Side-chain swaps in a minibinder against a bacterial cobalamin-binding protein

The site on this bacterial cobalamin-binding protein posed a problem of mixed chemistry. Its helices and loops presented methionines, isoleucines and leucines alongside glutamates and other polar residues, so a binder had to cover greasy surface while accommodating groups that normally face water. The starting binder had 65 residues in three helices.

Target sequence: MEEMLLLIRDAITAGDEDAAKKLVGEALKAGLEPRNIMERAMMPAMEDIGERFSRNEAFIPELIVAAAAMQEGMQLLKPLLTAGEKGSGKVVLGTVYGDIHSIGKNLVRMCMEGAGFEVIDLGEDLKTEVFVEAYKEYSPDILGLSALLSSTMQRMKEVIDAVRVIDPSALIMVGGAPVTSDYAIEIGASGYASNAFEAAMNAKELIV

Starting binder sequence: SERKEFELRMASKGEEALKMFQSGEITFEEFYKRISPLMKEVDEAENYGMQFQLMFILDEAKEQQ

All structures and outcomes here were computed from predicted interfaces, and none was measured. Each step applied one or two swaps to the baseline, the best design up to that point.

Step 1. Swapping isoleucine 35 to lysine and leucine 58 to lysine in the binder was expected to lower affinity sharply. Both original residues had rested against target Ile100, and Leu58 also against target His101. The variant could not be placed reliably, so its contacts were unknown. Burying charge against this loop was a plausible cost, and the starting design remained the baseline.

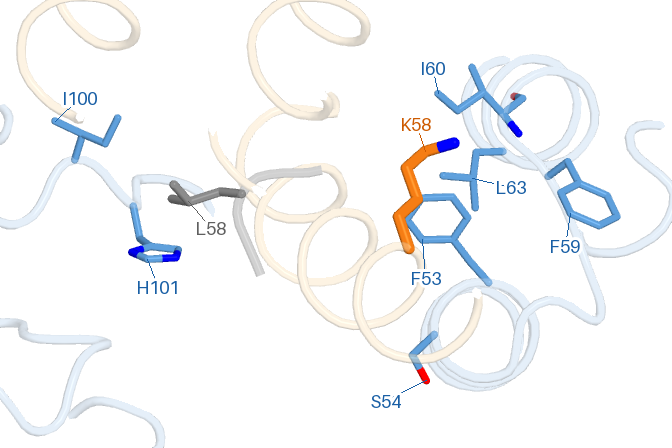
Leucine 58 to lysine, overlaid on the earlier pose near target Ile100 and His101, with the old side chain gray, the new one orange and target residues blue. The close-ups each come from a single predicted structure, whose polar contacts are dashed; a bond that most other predictions lack is treated as absent in the text.

Step 2. For the variant with arginine 3 to glutamate and alanine 61 to glycine, predicted binding strength shrank. Arg3, in the first helix, had formed salt bridges with target Glu17 and Glu72 and hydrogen bonds to Gln75 and the Ala68 backbone. Glu3 only grazed target Gln71, and position 61 had no lasting contact either way. Charge repulsion or a helix loosened by glycine could have been responsible. Neither swap was kept.

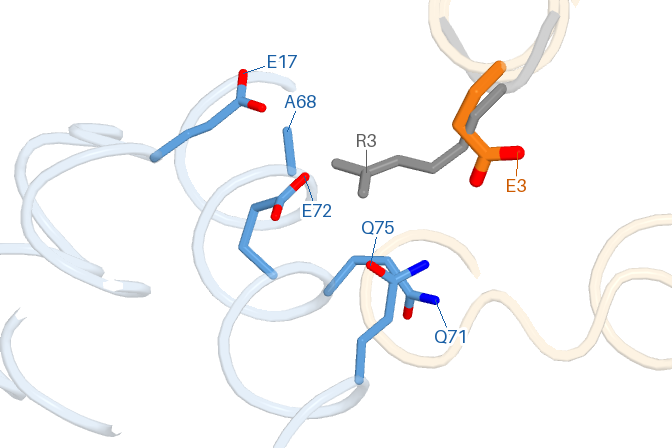
Arginine 3 to glutamate, with target Glu17, Gln71 and Glu72.

Step 3. Arginine 3 to tryptophan likely disfavored complex formation, and by a wide margin. The ring lay against target Ala68 and Gln71, with none of arginine's polar bonds. Its rigid bulk may have fitted poorly on this largely polar patch, and the baseline kept Arg3.

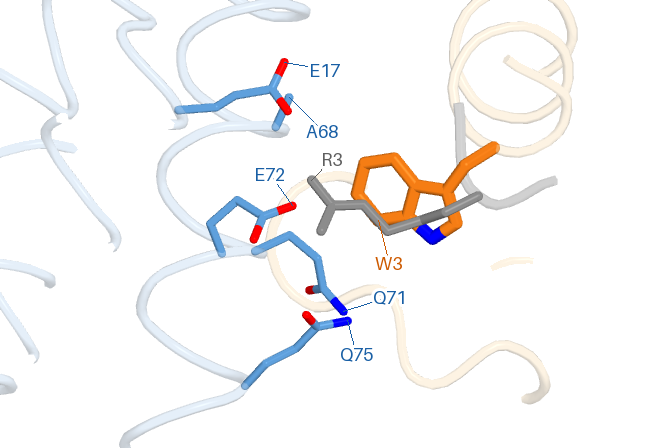
Arginine 3 to tryptophan, with target Glu17, Ala68, Gln71 and Glu72.

Step 4. Glycine 49 to isoleucine was expected to lower affinity greatly. Gly49, early in the third helix, had hydrogen-bonded through its backbone to target Gln71. No dependable bound arrangement emerged for the variant, which was dropped. The close approach of the backbone probably left no room for a branched side chain.

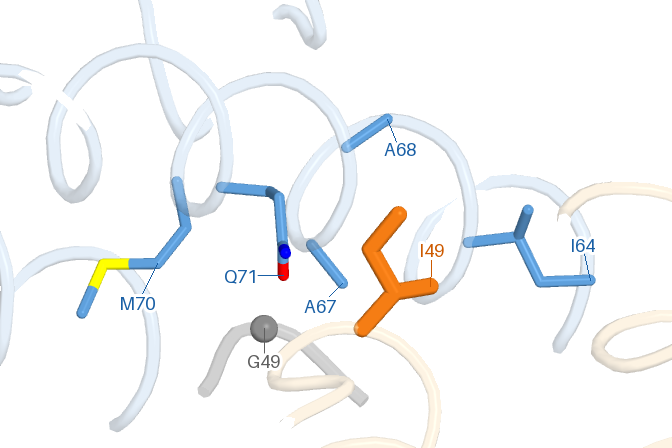
Glycine 49 to isoleucine, with target Ala67, Ala68 and Gln71.

Step 5. With glutamate 60 to lysine, modelled binding strength grew. This third-helix position still lay against target Phe53, but lysine added hydrogen bonds to that residue's backbone and to target Asn56, presumably because an amine can donate where a carboxylate cannot. Binder Ile57 also reached target Phe53, and binder Glu63 bonded to target Ser54. The variant became the baseline.

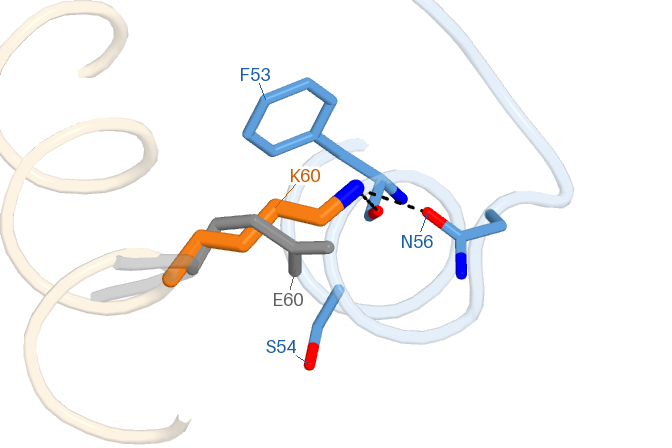
Glutamate 60 to lysine, with target Phe53, Ser54 and Asn56.

Step 6. Glutamate 46 to lysine together with tyrosine 48 to isoleucine likely hindered complex formation severely. In the binder's loop, position 46 traded a salt bridge with target Lys78 for a like-charge approach to target Arg109. Ile48 retained the backbone bond to target Gln71 and contact with Met74 and Met110, but lacked tyrosine's reach to Lys78 and Ile103. Either loss could have mattered, and the pair was discarded.

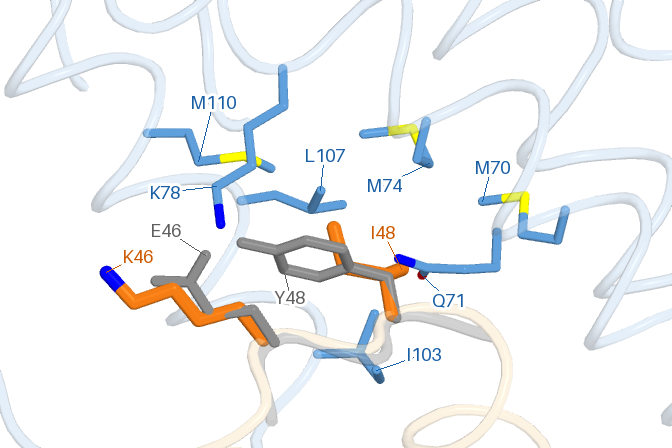
Tyrosine 48 to isoleucine and glutamate 46 to lysine, with target Met74, Lys78, Ile103 and Met110.

Step 7. Tyrosine 32 to histidine and phenylalanine 56 to alanine were expected to reduce affinity. His32, in the second helix, still touched target Ile100 but lost tyrosine's hydrogen bonds to the Gly98 and Ile100 backbone. Ala56 met target Phe53 and Leu63 but fell short of Met46 and Gly50, probably leaving a gap. The two effects could not be separated, and the baseline stood.

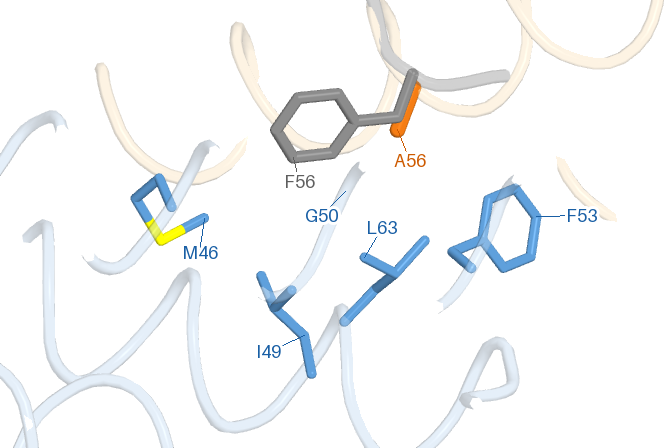
Phenylalanine 56 to alanine, with target Met46, Gly50, Phe53 and Leu63.

Step 8. For the methionine 39 to aspartate variant, predicted binding strength persisted. Met39 had only brushed target Ile100 and Ser102, whereas aspartate hydrogen-bonded to Ser102 but sat near the like charge of Glu124. Binder Tyr32 also lost its bond to target Gly98, and binder Ser36 its contact with Ile100. Gains and losses apparently cancelled, and the swap was not kept.

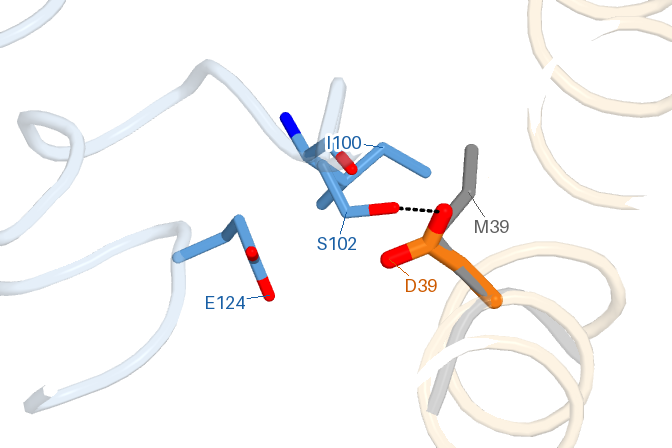
Methionine 39 to aspartate, with target Ile100, Ser102 and Glu124.

Step 9. Glutamine 53 to leucine likely favored complex formation. From the binder's third helix, glutamine had leaned on target Leu63 and Ile64, and leucine extended that contact to Ala67. A hydrocarbon probably suited this nonpolar patch better than an amide, which sheds water at a cost. Leu53 joined Lys60 in the baseline.

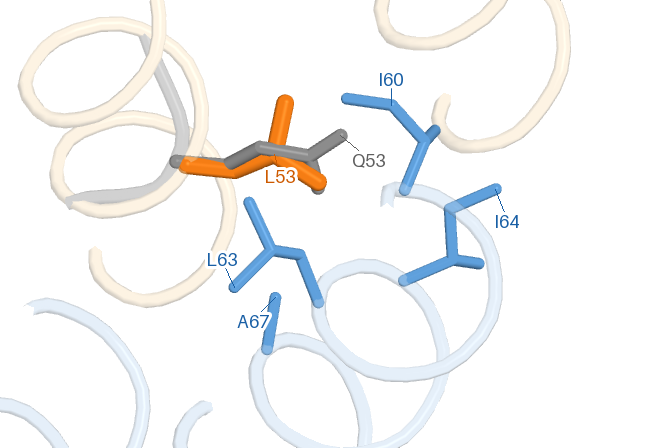
Glutamine 53 to leucine, with target Leu63, Ile64 and Ala67.

Step 10. Methionine 39 to valine with aspartate 43 to leucine was expected to weaken affinity. Val39 settled against target Ile100. Leu43 touched target Ser102 but could not replace aspartate's hydrogen bonds to Ser102 and Asn106, and binder Tyr48 lost contact with target Ile103. The added nonpolar contact seemed a poor trade, and both swaps were set aside.

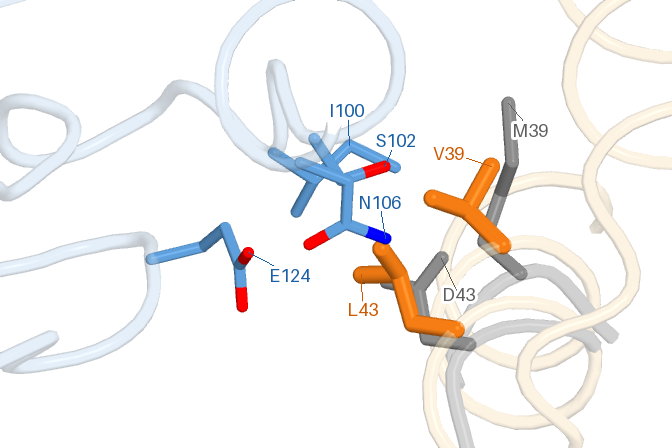
Aspartate 43 to leucine and methionine 39 to valine, with target Ile100, Ser102 and Asn106.

Step 11. With lysine 62 to glutamate and glutamate 63 to arginine, computed binding strength rose. Near the end of the third helix, Glu62 stayed against target Leu149 and gained a hydrogen bond to target His101, while binder Asp59 lost its own. Arg63 kept the bond to target Ser54 and added a salt bridge with Glu51. Better charge matching may have helped, and the swaps entered the baseline together.

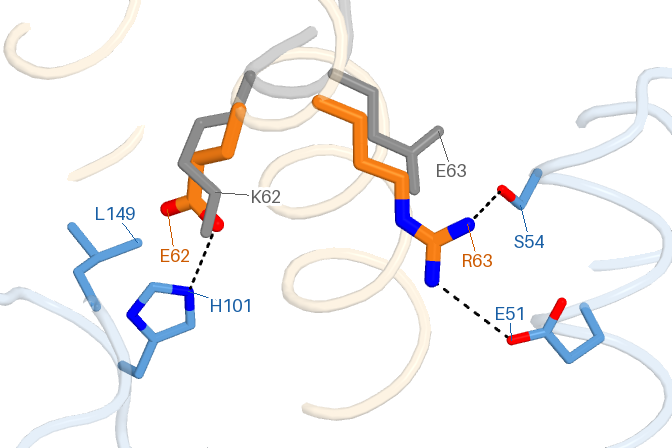
Lysine 62 to glutamate and glutamate 63 to arginine, with target Glu51, Ser54, His101 and Leu149.

Step 12. Alanine 11 to arginine plus glutamate 62 to aspartate likely disfavored the complex. Arg11 touched target Ile60 as well as Ile64, while the shorter Asp62 lost target His101 and scarcely reached Leu149. Among other shifts, binder Met50 replaced Leu8 against Ile64, binder Met55 and Asp59 engaged His101, and binder Ile57 left target Phe53. Crowding at the first helix or the shortened acid could have explained the result. The baseline was unchanged.

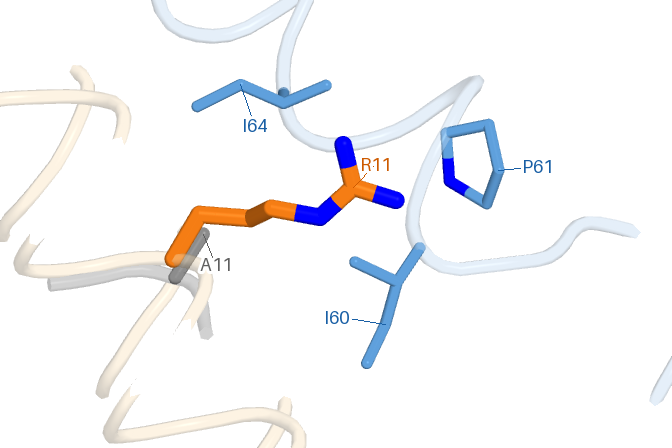
Alanine 11 to arginine, with target Ile60, Pro61 and Ile64.

Step 13. Phenylalanine 52 to asparagine in the binder was expected to cut affinity steeply. The ring had nestled among target Met43, Met46, Met70 and Ile103, whereas asparagine reached only Met46 and Ile103. Binder Tyr48 also slipped off Ile103. A small polar amide probably left this methionine-lined hollow underfilled, and Phe52 stayed.

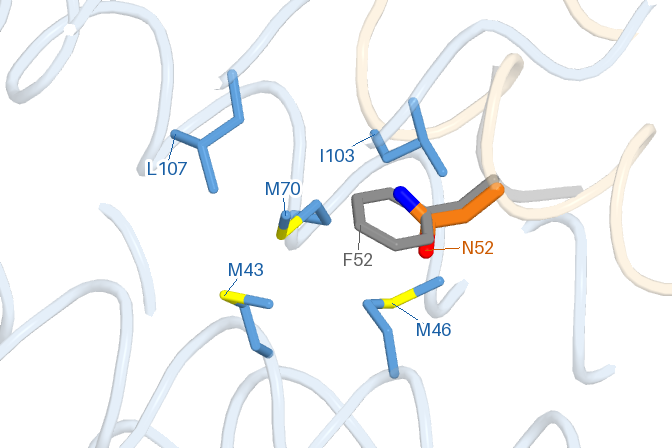
Phenylalanine 52 to asparagine, with target Met43, Met46, Met70 and Ile103.

Step 14. For asparagine 47 to aspartate with arginine 63 to glycine, predicted binding strength held roughly steady. Loop residue 47 lay against target Gln71 in either form. Gly63 gave up the links to target Glu51 and Ser54, and the bond to target His101 passed from binder Glu62 back to Asp59. The Arg63 salt bridge therefore looked dispensable, although the variant was not adopted.

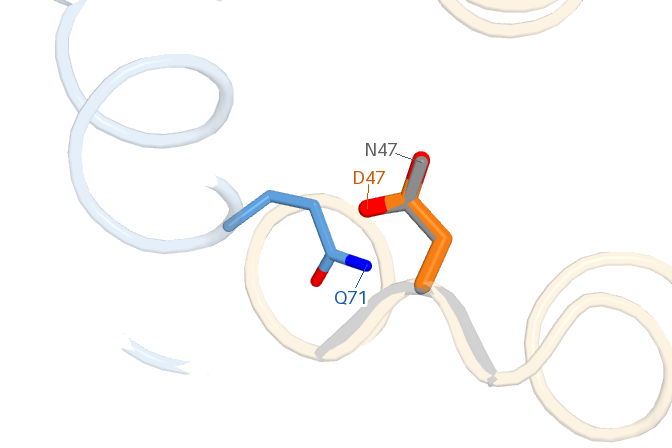
Asparagine 47 to aspartate, with target Gln71.

Step 15. Tyrosine 32 to serine and aspartate 43 to tyrosine likely worked against complex formation. Ser32 hardly reached target Ile100 and made no bonds to that loop's backbone. Tyr43 lay against target Asn106 and Arg109 and hydrogen-bonded to the latter, replacing aspartate's bonds to Ser102 and Asn106. Binder Glu62 also lost its bond to target His101. The new contacts apparently did not cover the losses, and neither swap was retained.

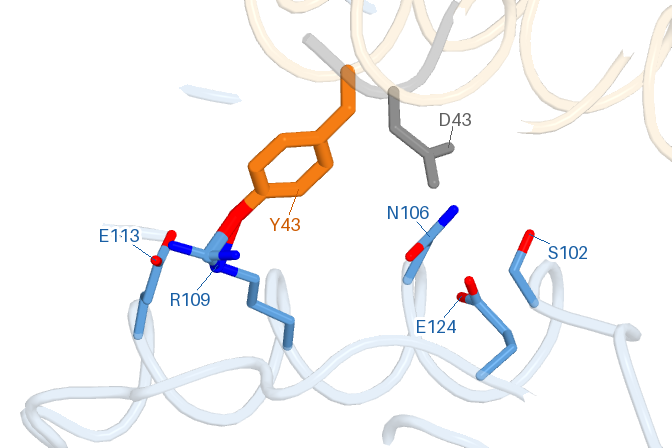
Aspartate 43 to tyrosine, with target Ser102, Asn106 and Arg109.

Step 16. Arginine 3 to threonine was expected to leave affinity essentially intact. Threonine made no persistent contact, forfeiting the salt bridges to target Glu17 and Glu72, while binder Tyr48 gained a hydrogen bond to target Lys78. This suggested that steps 2 and 3 had suffered more from what was introduced than from losing arginine. The baseline kept Arg3.

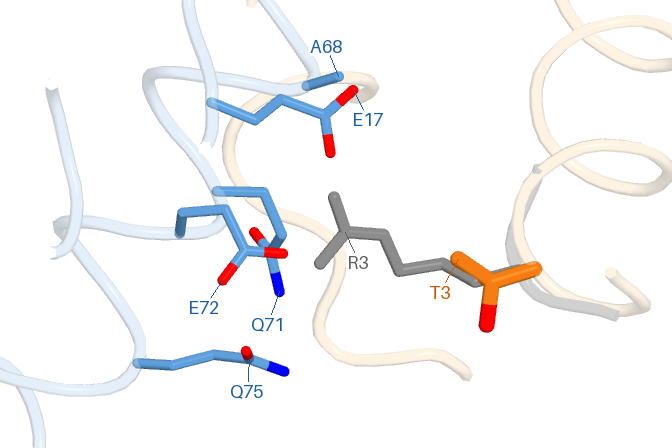
Arginine 3 to threonine, with target Glu17, Gln71 and Glu72.

Step 17. For the methionine 55 to aspartate variant, modelled binding strength persisted. Methionine had touched target Ile103, and aspartate touched both Ile103 and His101, while binder Asp59 regained its bond to that histidine. This third-helix position may have been exposed enough to tolerate a charge. The swap was not carried forward.

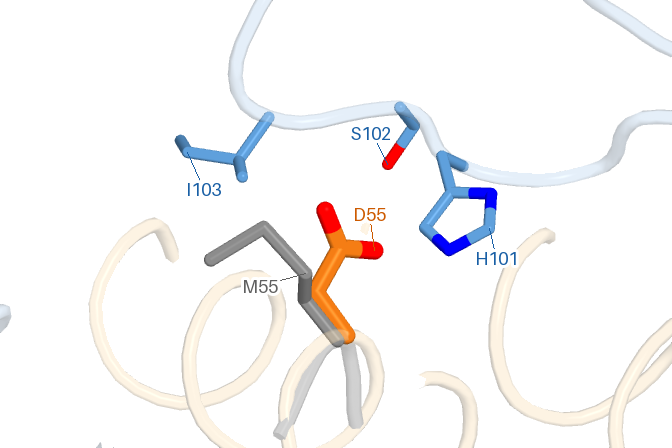
Methionine 55 to aspartate, with target His101, Ser102 and Ile103.

Step 18. Aspartate 59 to glutamate with arginine 63 to lysine likely left complex formation about as favorable as before. Neither acid at position 59 held a stable contact, and Lys63 kept the bond to target Ser54 without the salt bridge to Glu51. That bridge again appeared to matter little, and the baseline stood.

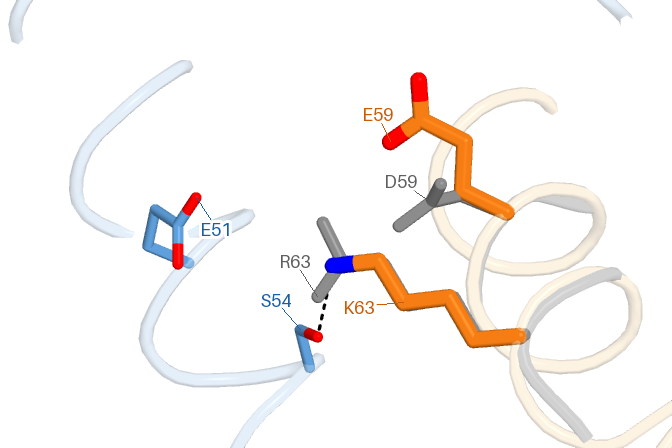
Arginine 63 to lysine and aspartate 59 to glutamate, with target Glu51 and Ser54.

The best design was the baseline from step 11, carrying glutamine 53 to leucine, glutamate 60 to lysine, lysine 62 to glutamate and glutamate 63 to arginine. It was predicted to bind far better than the start, with a confidently modelled interface.

Final binder sequence: SERKEFELRMASKGEEALKMFQSGEITFEEFYKRISPLMKEVDEAENYGMQFLLMFILDKAERQQ

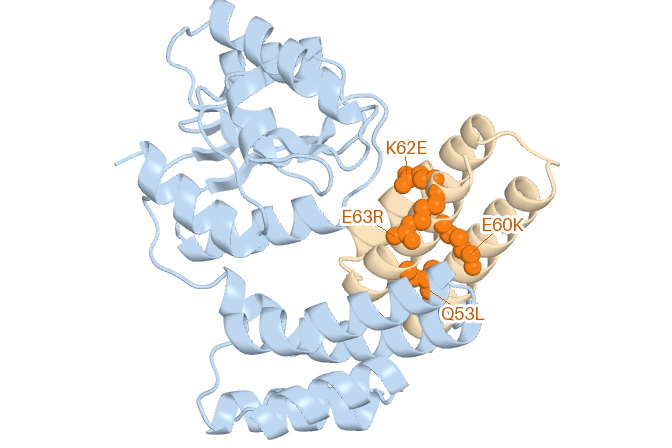
The final complex, with the target pale blue, the binder pale orange and side chains that differ from the start as orange spheres.

The predictions favored a binder whose third helix laid nonpolar side chains on the target's helices: an aromatic Phe52 among the methionines and Leu53 against target Leu63, Ile64 and Ala67, with Gly49 allowing a close approach. Further along, they favored a hydrogen-bond donor, Lys60, facing target Phe53 and Asn56, and the Glu62 and Arg63 pair. Paired swaps gave less direct support for keeping binder Tyr32, Tyr48 and Phe56 as large aromatics, Ile35 and Leu58 as nonpolar cover for target Ile100, and Asp43 and Glu46 as polar partners.

Binder positions 39, 47, 55, 59 and 63 each tolerated at least one swap, and position 3 accepted threonine despite arginine's extensive contacts. The predictions argued most clearly against tryptophan at 3, bulk at 49 and a small polar residue at 52, and also against the double lysine swap at 35 and 58 and lysine at 46 combined with isoleucine at 48.